Scientist: The target is fructose-6-phosphate aldolase 1 from Lachnospiraceae: MEIFLDTADAEEIRRCKEIYPLAGITTNPSILAKEKRRFSEQMELVKDAASGLPLHVQVTGETAQALLAEAEAIAEAFGKNTYIKIPVNREGIKAIKELKRKGFVITATAIYTREQAFLAGMAGADYAAVYYNRMQNLSIDSRQVTADIVSLYRMHGMETRVLAASFKNCGQVLEAVLAGAQSVTLPAAVLDSMVDNALIDKAVSDFKEDWTKINGEKRIDEVLTQY

The starting minibinder is: MSKMEQIVDGLNSYDDEAVESARQSLREMIEDAANGDVGDTLQSESDLRYGAGILNILLGNGASDQATAQRAYDFVKEQLRARQ

Structure prediction before any mutation:
């Protein structure tokens, strides 16, 4: 089970990496554009903040030839262990097949359907990134679709792992995990919402008040080291 | 912004009200197309390509009214062929 942070914000990466057990960072052109820097400049900040965590970088070419050229450039700049994110369409499948033959690691993305995931797995993708919330917005049973894809890969001995993506809230994240997704990628706000709650803070505060009534402002380690 | 573009933007939204509005407009588009009517949502080649994409996703993932969705999809594909 792997948790990825979906961001291009270097300060978010540093903060979340300190707090959460991240397996890596995923990016896409839209979240990169929010940083208002040129791609190479922003990706250097991301790489530095990630400090050795794997990156998933999405290609933008419209032909298989352009996608291959972009993947080669990414590998040159960031290492061949950088996951190349490729949308599952006609040109994307061509690129996935060719890049896998060349030893690249691939995240198939923009997946709305079981058949896209099936083709991505047959093409040899390492991850299949399903658009959980976007499917749900179409009134599709995203949990069941995710479970079907997980079962498809397991049943037929495919090495592809489901990387569920496109989350609105932490409830959707846990639905995908319970459906059997081996990995998830989510924004910092969704990740924080798993543990940020005023009721938790109240409980912690009440425990501290009860402790303080008896022990004052001393910590347990300070109390225990007194003789 | 075209009606179809509004549907697509709403379907990509995190706002519940925008999503529900887009779902309603999508249902209307599907019914119109299933009856051979482009309505106000399937005016351009771009609109038809988005409509075909949405319908293909719905059919692939077991949408509740498969027969209506299939008729709508077949109509949209015929409209795309006619514009070549």

Colleague: Every structure and binding outcome here is a prediction, with no measured affinity behind it.

Scientist: What happens with Y14V and L26M together?

Colleague: Computed binding holds about level. In the loop after the binder's first helix, Tyr14 lies against the target's Asn133 and Lys168, while the smaller valine reaches only Lys168. In helix 2, methionine rests against the target's Leu138, which Leu26 only grazes, and the binder's Ile57 also meets Leu138. A loss and a gain might cancel, or neither may matter much. Neither change is kept.

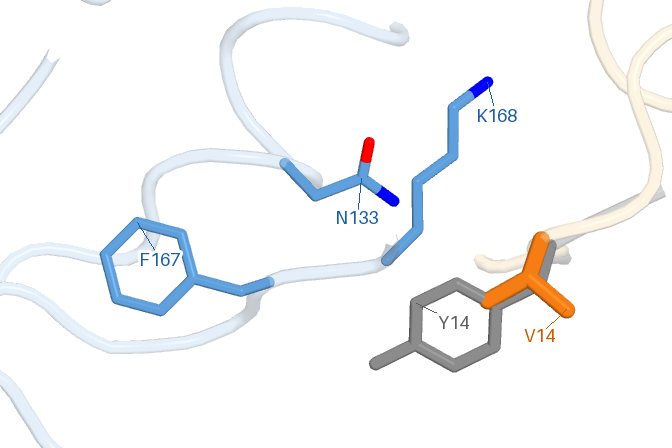
Y14V is shown with the target's Asn133, Phe167 and Lys168, with the old side chain gray, the new one orange and target residues blue. The close-ups each come from a single predicted structure, whose polar contacts are dashed; the text counts only contacts that most of the models share.

Scientist: What about N12Q, in helix 1?

Colleague: It makes no real difference to computed binding. Glutamine carries the same amide on a longer arm and leans on the target's Arg134 just as asparagine does. The extra reach finds no new partner, and the starting sequence remains the working design.

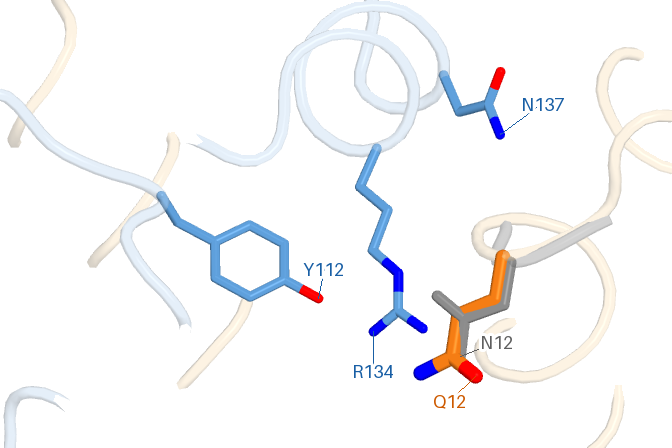
N12Q is shown with the target's Tyr112, Arg134 and Asn137.

Scientist: And S13T, in the loop next door?

Colleague: Computed binding goes up. Both serine and threonine hydrogen-bond to the target's Asn137 through their backbone, so that link is unchanged. What is new is that the binder's Leu11 settles against Asn137. Threonine's branched side chain may restrict the loop and help position its neighbors, though that is an inference. S13T joins the working design.

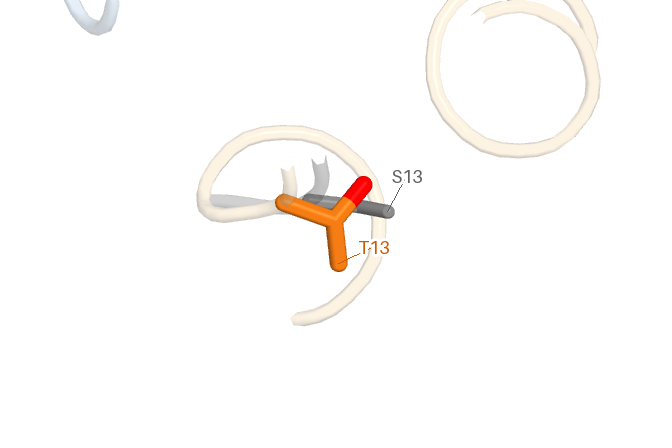
S13T is shown, with no target residue near enough to be drawn.

Scientist: How does N12Y do on that background?

Colleague: It is expected to hurt. Tyrosine keeps asparagine's contact with the target's Arg134 and adds a hydrogen bond to the target's Tyr112, while the binder's Ile57 picks up Leu138. Those gains don't explain the drop. A bulky ring may carry a cost that the flexible glutamine avoids. Asn12 stays.

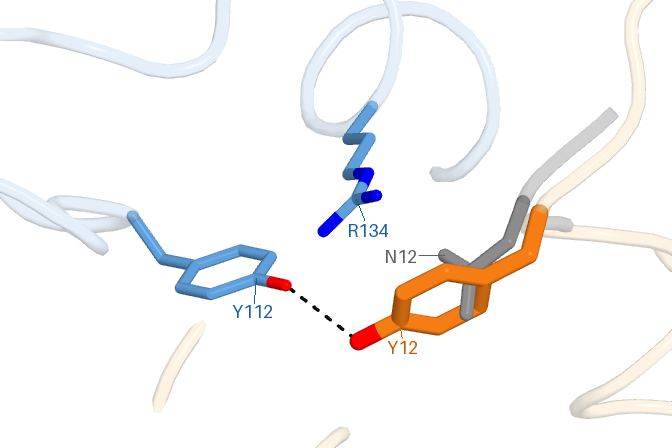
N12Y is shown with the target's Tyr112 and Arg134.

Scientist: What does L26V do by itself?

Colleague: Computed binding hardly moves. Leu26 only brushes the target's Leu138, and the shorter valine has no lasting contact with the target, although the binder's Ile57 again meets Leu138. There seems to be little to lose at this spot in helix 2. The working design retains leucine.

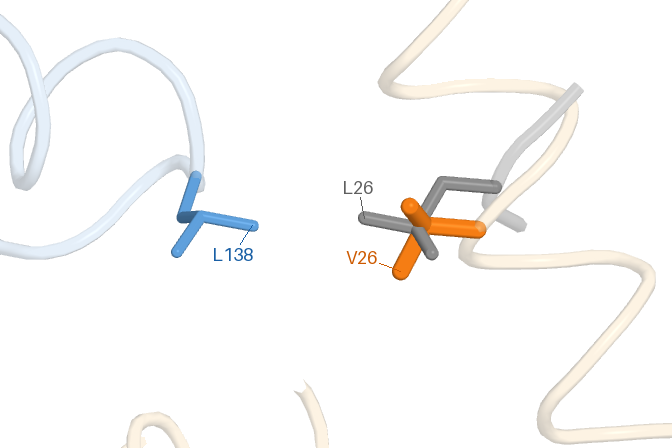
L26V is shown with the target's Leu138.

Scientist: What comes of pairing G60K with G62E?

Colleague: Computed binding rises sharply. Gly60, in helix 3, offers just a backbone hydrogen bond to the target's Arg114. Lysine preserves it and lays its long side chain along the target's Thr113 and Glu115, where a positive charge should suit the nearby acid. In the following loop, Gly62 scarcely reaches Arg114, whereas glutamate forms a salt bridge with it.

The binder's Ala63 also gains contact with the target's Ile140, while its Asn61 gives up a hydrogen bond to the backbone of Arg114. Replacing flexible glycines may steady this stretch as well. Both changes are carried forward, and this mutant can't divide the credit between them.

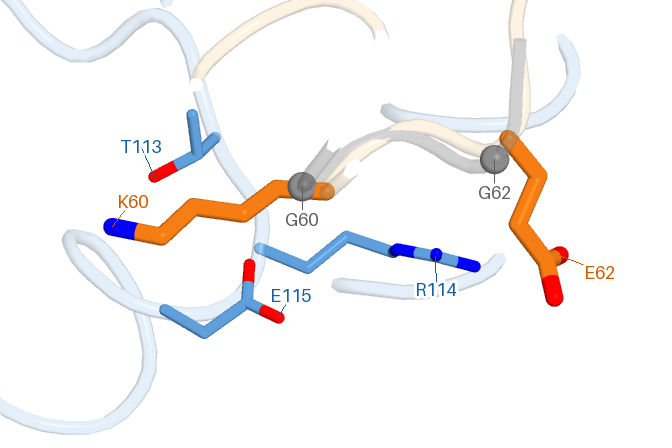
G60K and G62E are shown with the target's Thr113, Arg114 and Glu115.

Scientist: Back in helix 2, what about V19Q?

Colleague: That is expected to hurt badly. Val19 sits against the target's Asn137. Glutamine does too, and adds a hydrogen bond to the target's Lys168. Elsewhere, the binder's Leu26 and Ile54 meet Leu138, and its Asn61 regains the bond to Arg114's backbone.

However, the binder's Arg23, one helical turn from the change, loses its hydrogen bonds to the target's Ser139 and the backbone of Asn137. I infer that compact valine lets the helix sit where Arg23 can reach its partners, and the longer polar side chain disturbs that fit. Val19 stays.

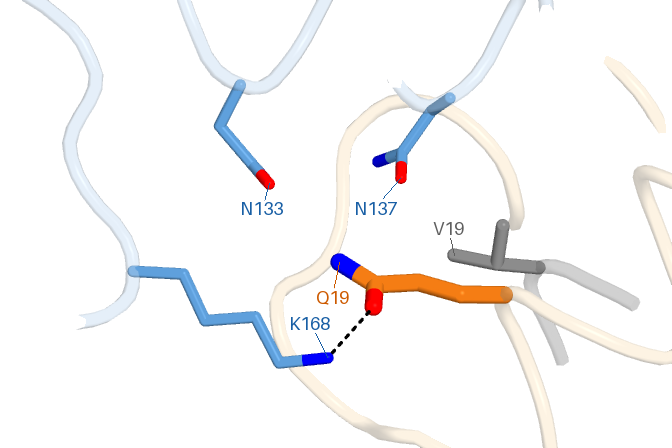
V19Q is shown with the target's Asn133, Asn137 and Lys168.

Scientist: And N12Y again, now that Lys60 and Glu62 are present?

Colleague: Computed binding goes down here too. As before, tyrosine maintains asparagine's contact with the target's Arg134 and hydrogen-bonds to Tyr112. The cause remains unclear, but on both backgrounds an added hydrogen bond fails to improve the prediction. The working design keeps Asn12.

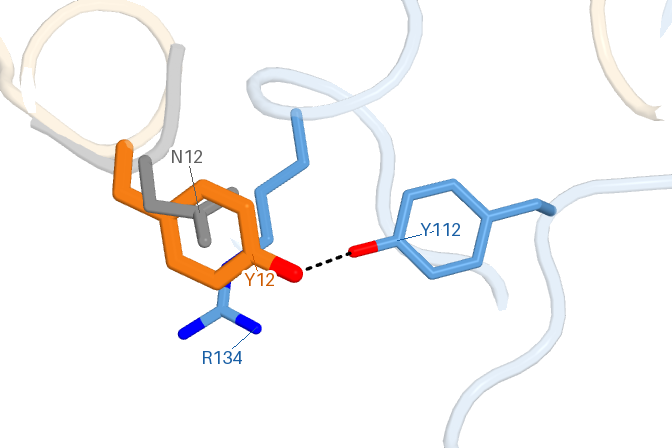
N12Y is shown on this background with the target's Tyr112 and Arg134.

Scientist: What is the effect of A63L, in the loop after helix 3?

Colleague: It lowers computed binding. Alanine's methyl group nestles against the target's Ile140, but leucine loses that contact and only skims Ser139. The binder's Asn61 also parts from the target's Val145, and its Glu62 loses the salt bridge to Arg114. The larger side chain may be too much for this space and shift the loop, so Ala63 remains.

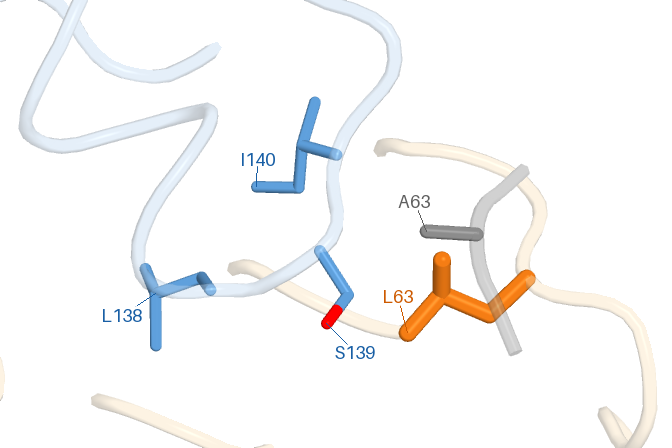
A63L is shown with the target's Leu138, Ser139 and Ile140.

Scientist: How about L26I?

Colleague: The prediction is essentially unchanged. Isoleucine, like leucine, makes only glancing contact with the target's Leu138, and the binder's Leu58 now rests on that residue. Together with the valine mutant, this suggests position 26 is peripheral and tolerates different aliphatic shapes. The change isn't adopted.

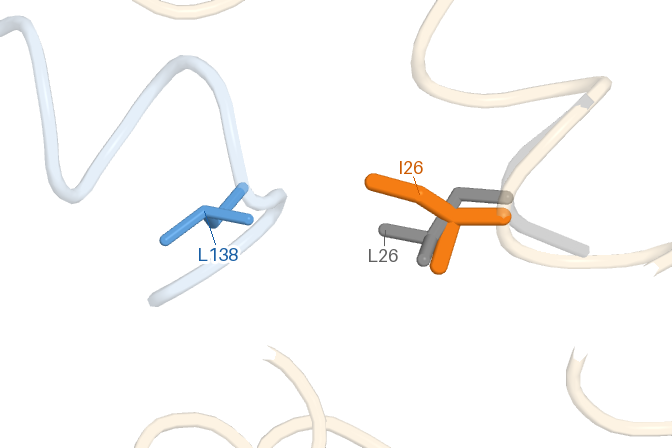
L26I is shown with the target's Leu138.

Scientist: What does L58N do in helix 3?

Colleague: Computed binding falls steeply. In the working design Leu58 lies against the target's Ile140, and in some models against Leu138. Asparagine loses Ile140 and hardly reaches Leu138. Those target side chains are hydrocarbons that offer an amide no hydrogen bond, so the likely cost is lost hydrophobic contact. Asparagine is also less suited to a helix. Leu58 stays.

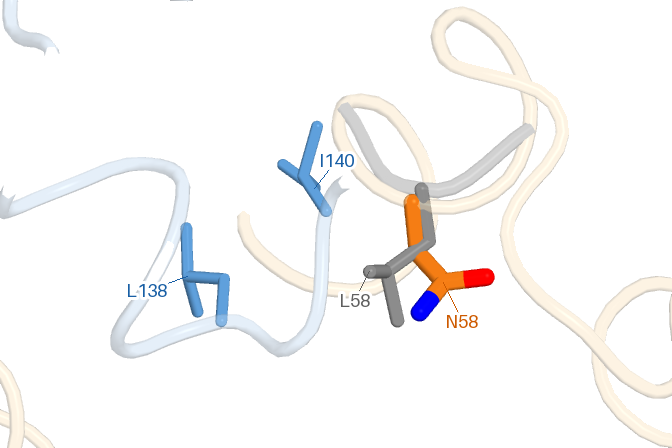
L58N is shown with the target's Leu138 and Ile140.

Scientist: What if the loop takes E62Q?

Colleague: Computed binding stays about where it was. Glutamine is similar in size but uncharged, and the salt bridge to the target's Arg114 gives way to a faint touch. So that bridge looks dispensable, perhaps because water competes for the charges. The earlier gain may owe more to Lys60 or to replacing glycine, though this mutant doesn't separate those. Glu62 remains in the working design.

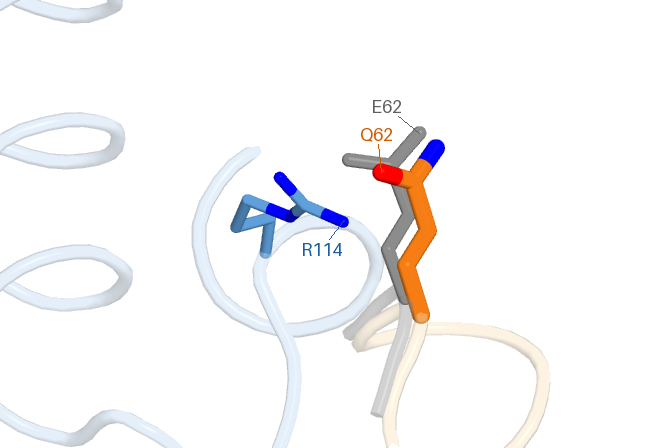
E62Q is shown with the target's Arg114.

Scientist: And D16N combined with K60L?

Colleague: The pair is expected to hurt a great deal. Asp16, in helix 2, forms a salt bridge with the target's Lys168, and neutral asparagine has no persistent hold on the target. Leucine at 60 preserves lysine's contacts with Thr113 and Glu115 and the backbone bond to Arg114, and the binder's Leu58 gains Leu138.

The broken bridge is the most visible loss, but leucine also removes a positive charge beside Glu115. Either change could be responsible, or both, and neither is kept.

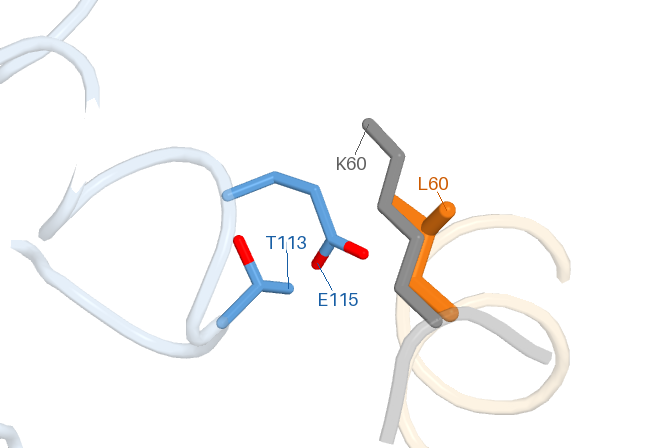
K60L is shown with the target's Thr113 and Glu115.

Scientist: What about S64Y, in the loop after helix 3?

Colleague: It is expected to help. Neither serine nor tyrosine makes sustained contact with the target, so the contacts don't account for the gain. An effect on the loop's shape is possible but speculative. S64Y goes into the working design.

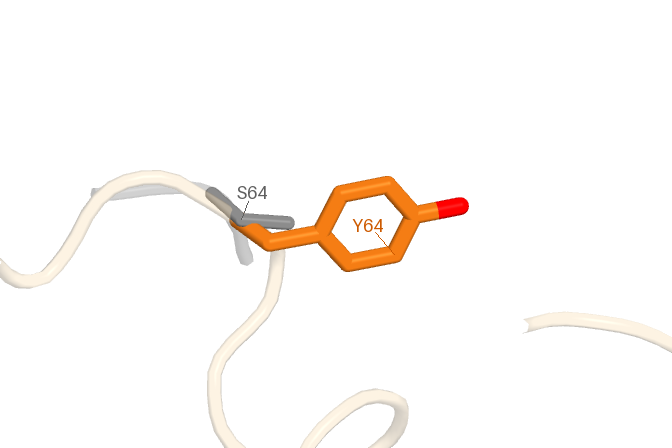
S64Y is shown, with no target residue close enough to appear.

Scientist: How does A63L fare with Tyr64 beside it?

Colleague: Computed binding drops a long way. This time leucine keeps alanine's contact with the target's Ile140, while the binder's Arg23 no longer lies against Asn137. Losing Ile140 therefore can't explain both leucine mutants. Each disturbs contacts made by other binder residues, which would fit extra bulk nudging the binder out of place. Ala63 is retained.

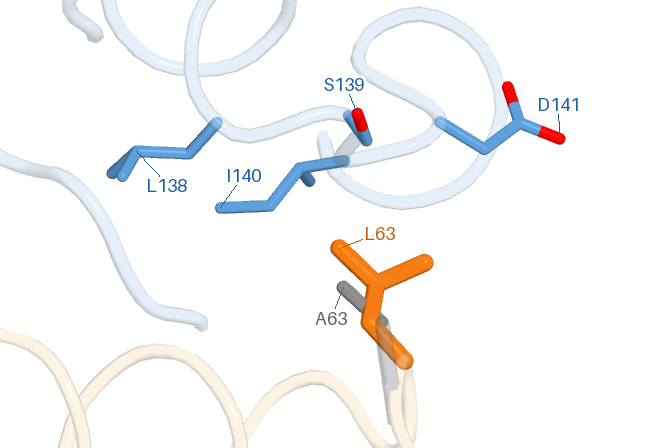
A63L is shown on this background with the target's Leu138, Ser139, Ile140 and Asp141.

Scientist: Which design comes out best overall?

Colleague: The one carrying S13T, G60K, G62E and S64Y. Its computed binding is far above the starting design's, and its interface is predicted with confidence.

Its sequence is: MSKMEQIVDGLNTYDDEAVESARQSLREMIEDAANGDVGDTLQSESDLRYGAGILNILLKNEAYDQATAQRAYDFVKEQLRARQ

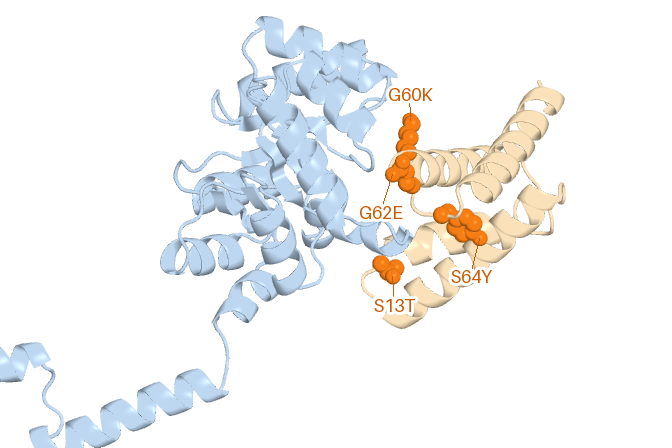
The whole final complex is shown with the target pale blue, the binder pale orange and the side chains that differ from the start as orange spheres.

Scientist: So what does this target want from a binder?

Colleague: The predictions favor a close fit around the target's Asn137, Leu138 and Ile140. Asn137 takes backbone hydrogen bonds from the binder's Leu11 and Thr13, with compact Val19 alongside and Arg23 bonding to the target backbone at Gln136 and Asn137. The hydrophobic patch suits leucine at binder position 58 and a small alanine at 63.

On one flank, the binder's Ile57, Lys60 and Asn61 cover the target's Tyr112 through Glu115. On the other, its Tyr14 lies over Asn133, Phe167 and Lys168, and its Asp16 pairs with Lys168. Asp16 and Lys60 are best kept charged, although their roles aren't separated. Tyr64 is favored for unclear reasons, and positions 26 and 62 look forgiving, with the Glu62 salt bridge absent from the final model.

The predictions argue against tyrosine at 12, glutamine at 19, asparagine at 58 and leucine at 63. Here, preserving the existing fit appears to matter more than adding a hydrogen bond.